# Reviewing a minibinder against ribonuclease VapC

Target sequence, ribonuclease VapC from Mycobacteriaceae: MIYMDTSALVKLIVQEPESAALQRWLADIEDRDHVTSAVGRVELMRTALRGGDTEIVDNAQRILDEDLDIIAVTDDVITKAEAIGPTSLRSLDAIHLASAAQLGDGLTAVVAYDHRLIAGCRNLGYRIESPGVVAP

Starting minibinder sequence, 72 residues: MELSLDEAERLASPAERAKYRRFRIMYQNKYDAAGDDEEKKESYVKQYEVIEELFVDKVRRRLRREREAAAA

A model of the two together, with the target as the first chain:
Amino acid sequence: MIYMDTSALVKLIVQEPESAALQRWLADIEDRDHVTSAVGRVELMRTALRGGDTEIVDNAQRILDEDLDIIAVTDDVITKAEAIGPTSLRSLDAIHLASAAQLGDGLTAVVAYDHRLIAGCRNLGYRIESPGVVAP
Amino acid sequence: MELSLDEAERLASPAERAKYRRFRIMYQNKYDAAGDDEEKKESYVKQYEVIEELFVDKVRRRLRREREAAAA
Repeated sequence: MIYMDTSALVKLIVQEPESAALQRWLADIEDRDHVTSAVGRVELMRTALRGGDTEIVDNAQRILDEDLDIIAVTDDVITKAEAIGPTSLRSLDAIHLASAAQLGDGLTAVVAYDHRLIAGCRNLGYRIESPGVVAP
Repeated sequence: MELSLDEAERLASPAERAKYRRFRIMYQNKYDAAGDDEEKKESYVKQYEVIEELFVDKVRRRLRREREAAAA
């Protein structure tokens, strides 16, 4: 499964500089199964509603209903998030990583654009992708 | 609405059922390959339970959405 955090999901509903590269990368990778956390669901919908565009809200709802599996914030997720990654991770980033960790060997890659979450993925040895970002 | 795993399998779309079966087979193979490593086996059981919950939740969310559309 491809775990997408909120920054990645927003690029699917709002045109951003990386949106075309992200869509191409998702179309090219063999793993077509997309997943986020319940936190990612909340953040995406709140971001869409804040924009005030009915079409973006409808697209966010469609992606959440049809395209995504959603990992619940269970006690196992919470316990993992308390200790996961470097202590510089913010709580929402830790919940994203802990949710992705629940997939174990079912995790193909994490897609994220936040530098702290990217660093957390590298620290854990997860495949981390940020399509459309110019490589250093 | 609560769904059992058996109810979810019966009510699932072909795509939902195929995805669940693909992951079930993958985790079963990893469980079997773990041999005598009981900690690894227990970890694969937990990972499989996550996949099961995602599948049941996906079916539940679709059925809820269909019911709401029919009531409109």

The site on the target is largely acidic. Its strands supply Asp33 and Asp69, along with the nonpolar side chains of Met1, Ile70 and Ile71. To one side lies a helical stretch from Leu64 to Asp67, followed by Leu68 in a loop. To the other, a helix ending in Gln102 and Leu103 leads into the loop of Gly104, Asp105 and Gly106.

The binder meets this surface with its second and third helices. The second presents Lys19, Arg22, Phe23, Tyr27 and Lys30, and the third presents Tyr44, Gln47, Val50, Leu54, Lys58, Arg61 and Arg65.

All structures and effects described here come from computation, and none has been measured in an experiment. Each round makes one or more swaps in the template, meaning the best design so far, and is judged against it.

## Round 1: methionine in place of Tyr27, arginine in place of Val50

Putting methionine in place of Tyr27 and arginine in place of Val50 is expected to hurt badly. In the template, Tyr27 on the second helix hydrogen-bonds to the backbone of the target's Leu103 and Gly106, while Val50 on the third rests against the target's Gln102.

The variant cannot be placed reliably on the target, so its contacts are unknown. Methionine lacks both the ring and the hydroxyl of tyrosine, and arginine brings a long, charged chain to a spot held by a small nonpolar one. Either could be responsible, and both are discarded.

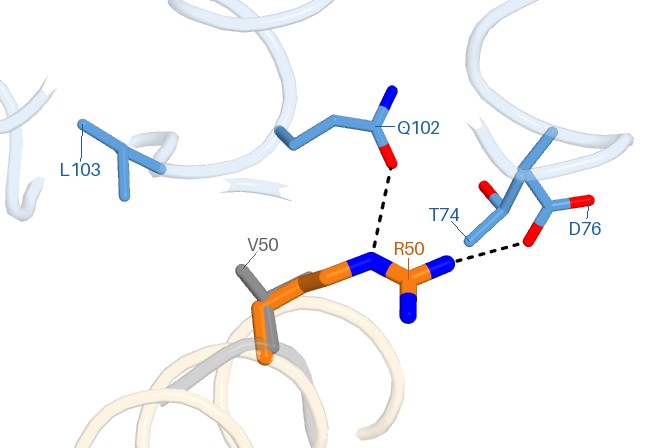
Arginine in place of Val50 near the target's Thr74, Asp76, Gln102 and Leu103, with the old side chain in gray, the new one in orange and target residues in blue. Throughout, dashed lines are the polar contacts of just the one model drawn; the text counts only contacts that most of the models share.

## Round 2: valine in place of Ile51

With valine in place of Ile51, predicted binding is essentially unchanged. The isoleucine, on the third helix, only grazes the target's Met1, and the shorter valine makes no lasting contact. So marginal an interaction seems to cost little when it goes. The template keeps isoleucine.

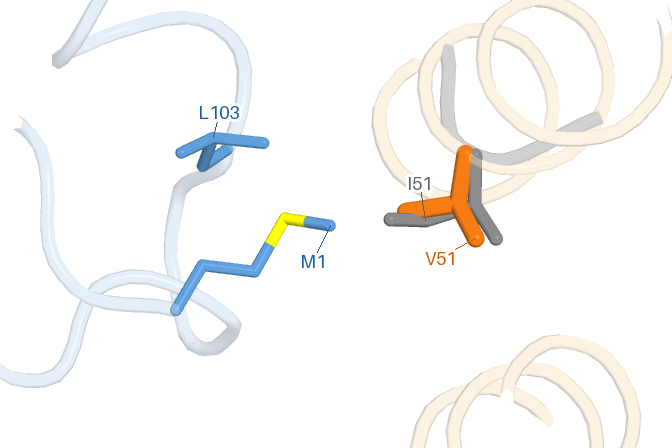
Valine in place of Ile51, with the target's Met1 and Leu103.

## Round 3: arginine in place of Tyr44

Arginine in place of Tyr44 is expected to reduce affinity. The tyrosine, on the third helix, both lies against the target's Asp105 and hydrogen-bonds to it. Arginine trades these contacts for a salt bridge to the same residue, and the binder's Gln47 loses its hydrogen bond to the Asp105 backbone.

The binder's Lys30 already pairs with this aspartate, so another positive charge may add less than the ring and the neighboring bond provide. Tyr44 stays.

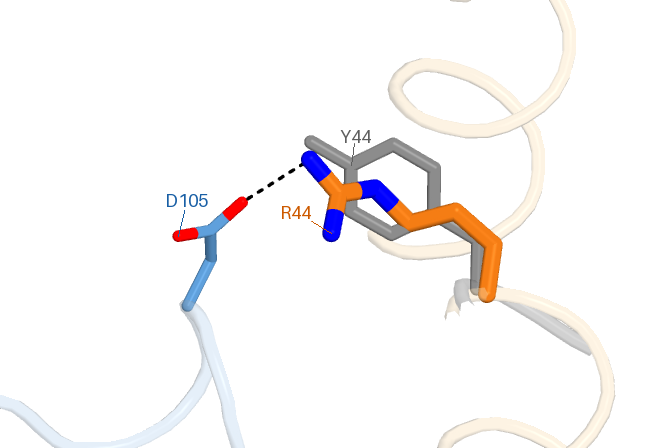
Arginine in place of Tyr44, with the target's Asp105.

## Round 4: histidine in place of Leu54

The variant with histidine in place of Leu54 is a far poorer predicted binder. Leu54 sits midway along the third helix's binding face, nestled against the target's Met1, Asp69, Ile70 and Ile71. With histidine, no dependable bound arrangement emerges. A flat, polar ring is probably a poor substitute for a branched hydrocarbon on this mostly nonpolar patch, and leucine is retained.

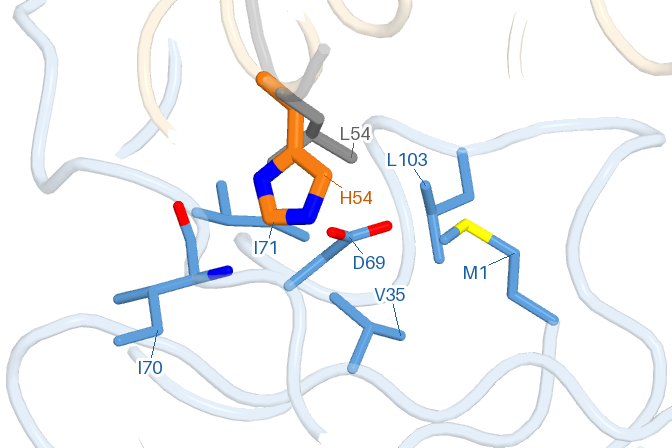
Histidine in place of Leu54, with the variant laid onto the earlier design's pose beside the target's Met1, Val35, Asp69, Ile70, Ile71 and Leu103.

## Round 5: alanine in place of Phe23

Alanine in place of Phe23 is expected to hurt. From the second helix, the phenylalanine ring covers the target's Met1 and Asp33, whereas alanine reaches neither. The adjacent binder residue, Arg22, also loses its salt bridge to Asp33. The ring thus appears to supply contact surface of its own and perhaps to steady the charge pairing next door. The swap is dropped.

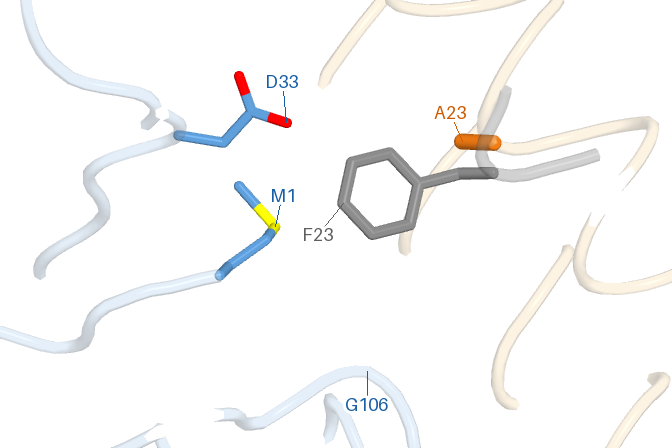
Alanine in place of Phe23, with the target's Met1, Asp33 and Gly106.

## Round 6: tryptophan in place of Leu54

Tryptophan in place of Leu54 is expected to reduce affinity sharply. Leucine's fit against the target's Met1 and the strand from Asp69 to Ile71 gives way to a complex too uncertain to interpret. Tryptophan is largely hydrophobic, so polarity alone is unlikely to explain the losses at this position. Like histidine, it carries a rigid ring, which may not fit the available space. Leucine remains.

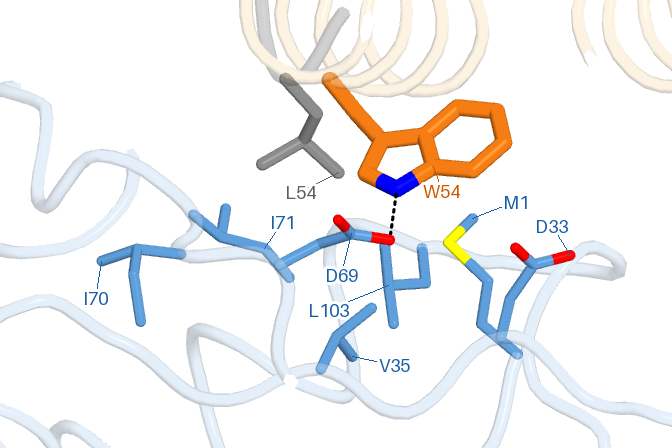
Tryptophan in place of Leu54, with the target's Met1, Asp33, Val35, Asp69, Ile70, Ile71 and Leu103.

## Round 7: arginine in place of Lys19, serine in place of Arg65

Combining arginine in place of Lys19 with serine in place of Arg65 yields a poorer predicted binder. On the second helix, Arg19 reproduces what the lysine does, leaning on the target's Asp33 and forming salt bridges with Asp33 and Asp69. Late in the third helix, Arg65 lies along the target's Asp65 and hydrogen-bonds to its backbone, but serine only brushes Asp65 and Glu66.

Other binder residues shift too. Ile51 settles against the target's Met1, Leu54 loses touch with Ile70, and Lys58 gives up its salt bridge to Asp69 and its bond to the Leu68 backbone. The pattern suggests that the third helix loosens without Arg65, although neither swap is tested alone. Neither is kept.

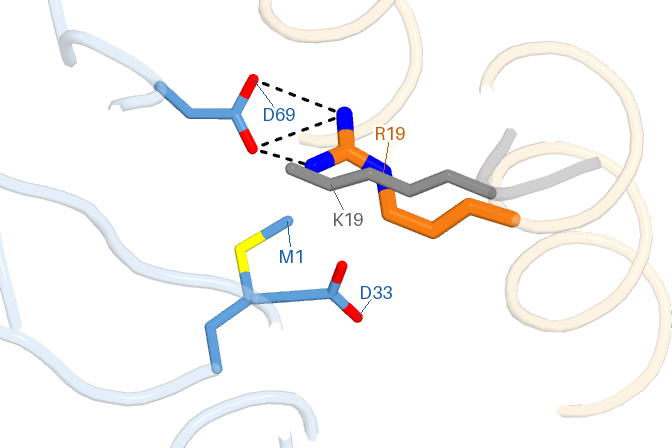
Arginine in place of Lys19, with the target's Met1, Asp33 and Asp69.

## Round 8: leucine in place of Arg22, asparagine in place of Lys30

Leucine in place of Arg22, together with asparagine in place of Lys30, is expected to hurt severely. Both swaps remove positive charge from the second helix. Arg22 forms a salt bridge with the target's Asp33, while leucine has no stable partner. Lys30 rests against the target's Asp105 and pairs with its charge, while asparagine offers just a hydrogen bond.

Losing charge complementarity at both ends of this helix's footprint is a plausible cause, though the share of each swap is unknown. The template keeps both basic residues.

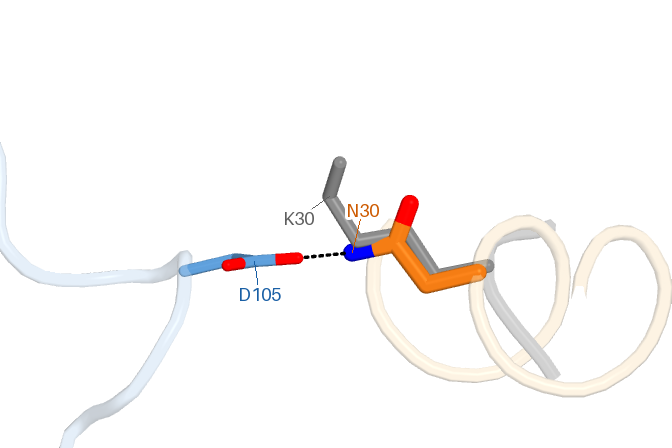
Asparagine in place of Lys30, with the target's Asp105.

## Round 9: methionine in place of Lys58

Methionine in place of Lys58 is expected to reduce affinity. The lysine, on the third helix, donates hydrogen bonds to the backbone of the target's Glu66 and Leu68 and forms a salt bridge with Asp69. Methionine has a similar shape but no charged amine, and it merely skims Leu68 and Asp69. The binder's Lys19 also loses its salt bridge to the target's Asp33. The amine, more than the chain's length, seems to be what counts, and Lys58 stays.

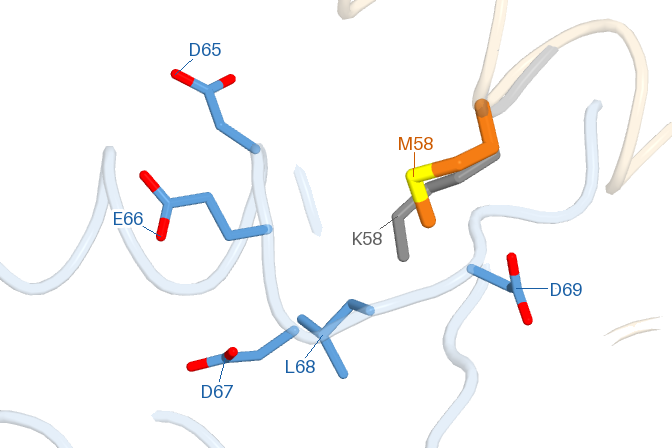
Methionine in place of Lys58, with the target's Asp65, Glu66, Asp67, Leu68 and Asp69.

## Round 10: tyrosine in place of Phe23

Tyrosine in place of Phe23 is expected to enhance affinity. The ring still covers the target's Met1 and Asp33, and the added hydroxyl now hydrogen-bonds to Asp33. Tyrosine seems well suited to a spot where a nonpolar side chain adjoins a carboxylate, since it serves both. This fits the earlier loss with alanine, which serves neither. The variant becomes the template.

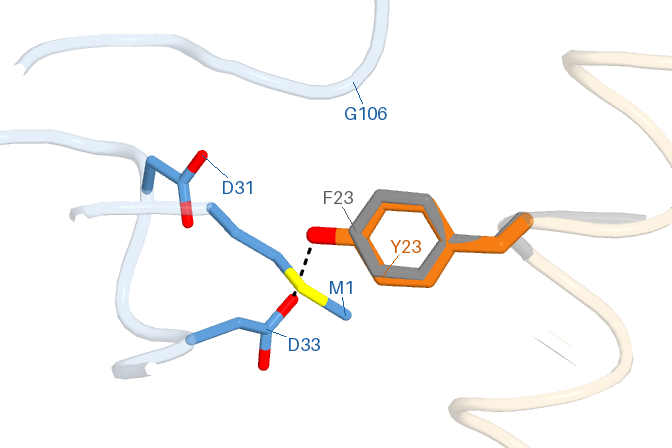
Tyrosine in place of Phe23, with the target's Met1, Asp31, Asp33 and Gly106.

## Round 11: tyrosine in place of Leu11, phenylalanine in place of Tyr27

The design with tyrosine in place of Leu11 and phenylalanine in place of Tyr27 is a better predicted binder. Position 11, on the first helix, stays clear of the target with either residue. At position 27, removing the hydroxyl ends the hydrogen bonds to the backbone of the target's Leu103 and Gly106, and the ring instead lies against Asp105.

Elsewhere, the binder's Tyr20 gains a hydrogen bond to the target's Asp69, while Lys58 loses its salt bridge to that residue and Gln47 loses contact with Leu103. These mixed changes do not clearly explain the gain, and neither swap can be credited alone. They do suggest that the Tyr27 hydroxyl is dispensable. Both swaps join Tyr23 in the template.

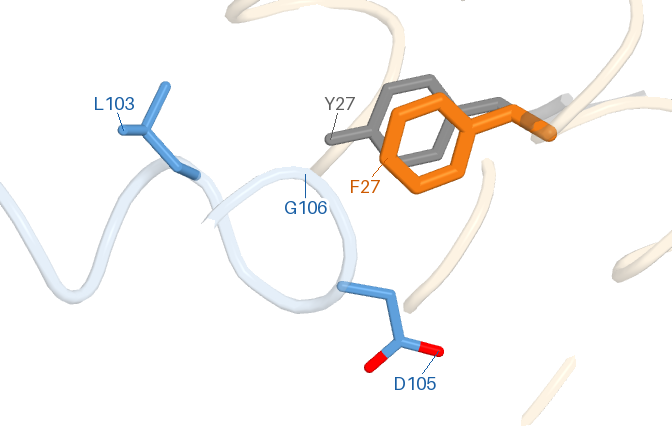
Phenylalanine in place of Tyr27, with the target's Leu103, Asp105 and Gly106.

## Round 12: phenylalanine in place of Met26

Phenylalanine in place of Met26 is expected neither to help nor to hurt. The methionine, on the second helix, sits at the fringe of the target's Asp105 and Gly106. The new ring makes fuller contact with Asp105, as does the binder's Tyr44, but Phe27 loses its own contact there. At the target's Asp69, the Lys58 salt bridge returns and the Tyr20 hydrogen bond disappears. The gains and losses may simply cancel, and Met26 is retained.

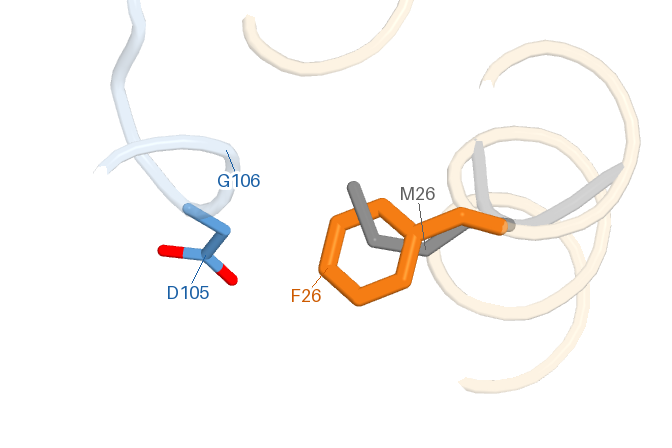
Phenylalanine in place of Met26, with the target's Asp105 and Gly106.

## Round 13: isoleucine in place of Arg67, alanine in place of Glu68

Placing isoleucine in place of Arg67 and alanine in place of Glu68 leaves predicted affinity about level. These binder positions lie near the end of the third helix, and neither engages the target consistently before or after. That probably explains why such large chemical changes matter so little. The template is unchanged.

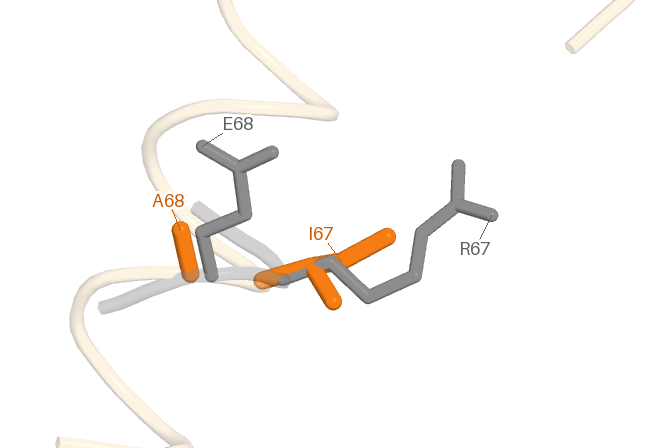
Isoleucine in place of Arg67 and alanine in place of Glu68, with no target residue close enough to be drawn.

## Round 14: phenylalanine in place of Tyr23

Phenylalanine in place of Tyr23, a return to the starting residue, is expected to hurt. The ring keeps its hold on the target's Met1 but no longer touches or hydrogen-bonds to Asp33. The binder's Tyr20 also loses its bond to the target's Asp69. Tyrosine is now favored over phenylalanine in two different backgrounds, which supports a real role for the hydroxyl in these predictions. Tyr23 stays.

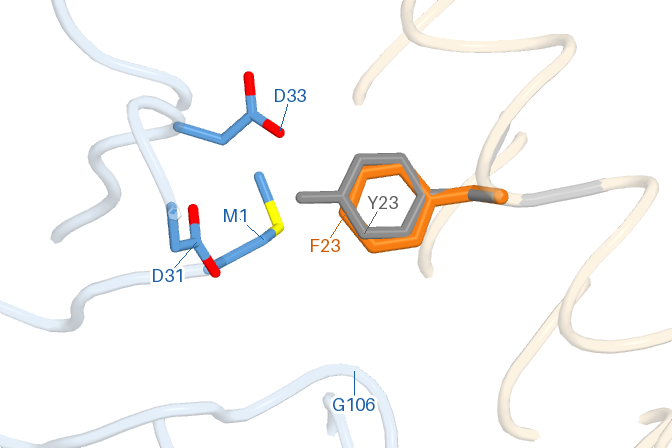
Phenylalanine in place of Tyr23, with the target's Met1, Asp31, Asp33 and Gly106.

## Round 15: valine in place of Ile51

On the current template, valine in place of Ile51 makes no appreciable difference to predicted binding. Isoleucine now sits firmly against the target's Met1, and valine reduces this to a glancing contact.

The binder's Tyr44 gains contact with the target's Asp105, and Lys58 again replaces Tyr20 at Asp69. The binder's Arg61 also comes close to the like-charged Arg41 of the target. As in round 2, the position appears tolerant of a slightly smaller side chain. Isoleucine is kept.

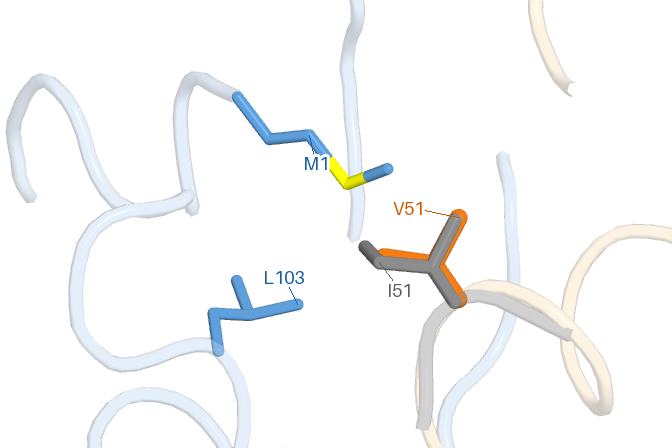
Valine in place of Ile51, with the target's Met1 and Leu103.

## Round 16: alanine in place of Ser43

With alanine in place of Ser43, the variant is about as good a predicted binder as the template. Neither residue, early in the third helix, holds a contact with the target. Nearby, the binder's Phe27, Tyr44 and Gln47 draw up against the target's Gly106, Asp105 and Leu103, respectively, yet these added contacts bring no evident benefit. The swap is not carried forward.

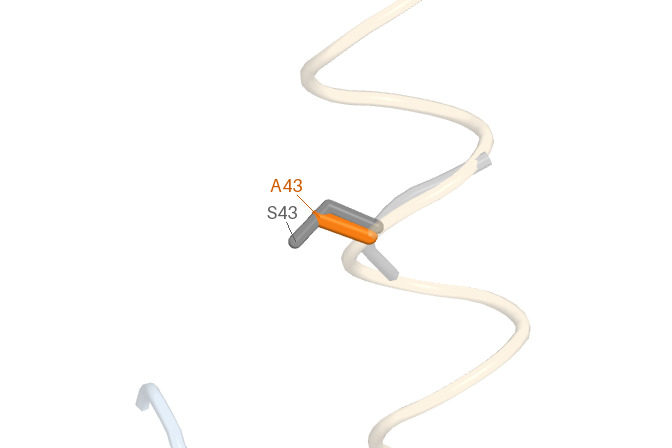
Alanine in place of Ser43, with no target residue close enough to be drawn.

## Round 17: tyrosine in place of Leu54

Tyrosine in place of Leu54 is expected to reduce affinity drastically. In this template the leucine fits against the target's Met1, Asp69 and Ile71, and with tyrosine the binder finds no trustworthy position. Histidine, tryptophan and tyrosine differ in size and polarity but share a flat, rigid ring, so shape is the likeliest common problem. Leu54 remains.

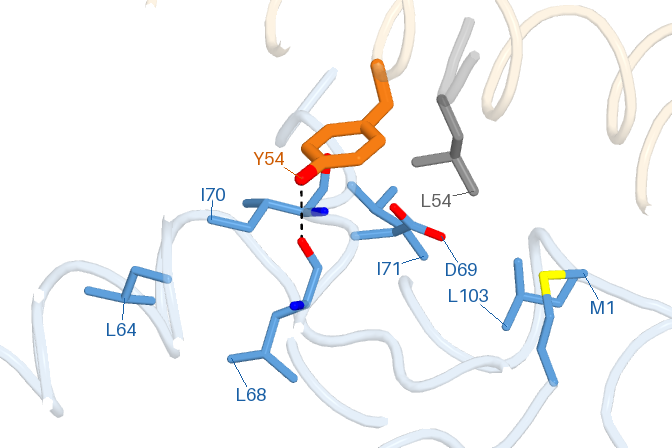
Tyrosine in place of Leu54, with the target's Met1, Leu64, Leu68, Asp69, Ile70, Ile71 and Leu103.

## The resulting design

The best design overall is the template from round 11: MELSLDEAERYASPAERAKYRRYRIMFQNKYDAAGDDEEKKESYVKQYEVIEELFVDKVRRRLRREREAAAA

It carries tyrosine in place of Leu11, tyrosine in place of Phe23 and phenylalanine in place of Tyr27. It is a far better predicted binder than the starting design, and its interface is modelled with confidence.

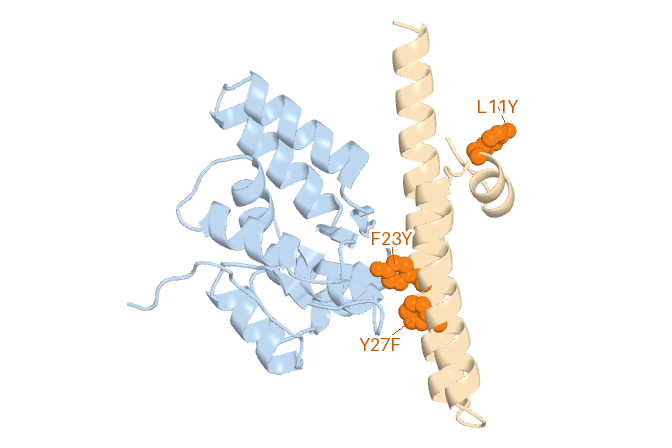
The whole final complex, with the target in pale blue, the binder in pale orange and the side chains that differ from the start as orange spheres.

## What this target wants from a binder

The predictions favor a compact nonpolar anchor surrounded by basic and hydrogen-bonding side chains. Leucine at binder position 54 provides the anchor against the target's Met1 and Ile71, and every aromatic replacement tried is strongly disfavored. Position 23 does best with tyrosine, which covers the target's Met1 and bonds to Asp33.

Around these, the models favor keeping positive charge: Lys19 facing the target's Asp69, Arg22 at Asp33 and Lys30 at Asp105. Lys58, Arg61 and Arg65 reach the target's backbone between Leu64 and Leu68. Every variant that removes one of these charges fares worse, though only Lys58 is tested alone and Arg61 is never varied.

At the target's Asp105 loop, the predictions prefer tyrosine to arginine at binder position 44, so an extra salt bridge is not automatically a gain. The best design also has phenylalanine at position 27, adopted together with Tyr11, and keeps the small Val50. The swaps tried at positions 26, 43, 51, 67 and 68 change little. What the predictions advise against is a ring at 54, a side chain as small as alanine at 23, and loss of the basic residues that face this acidic surface.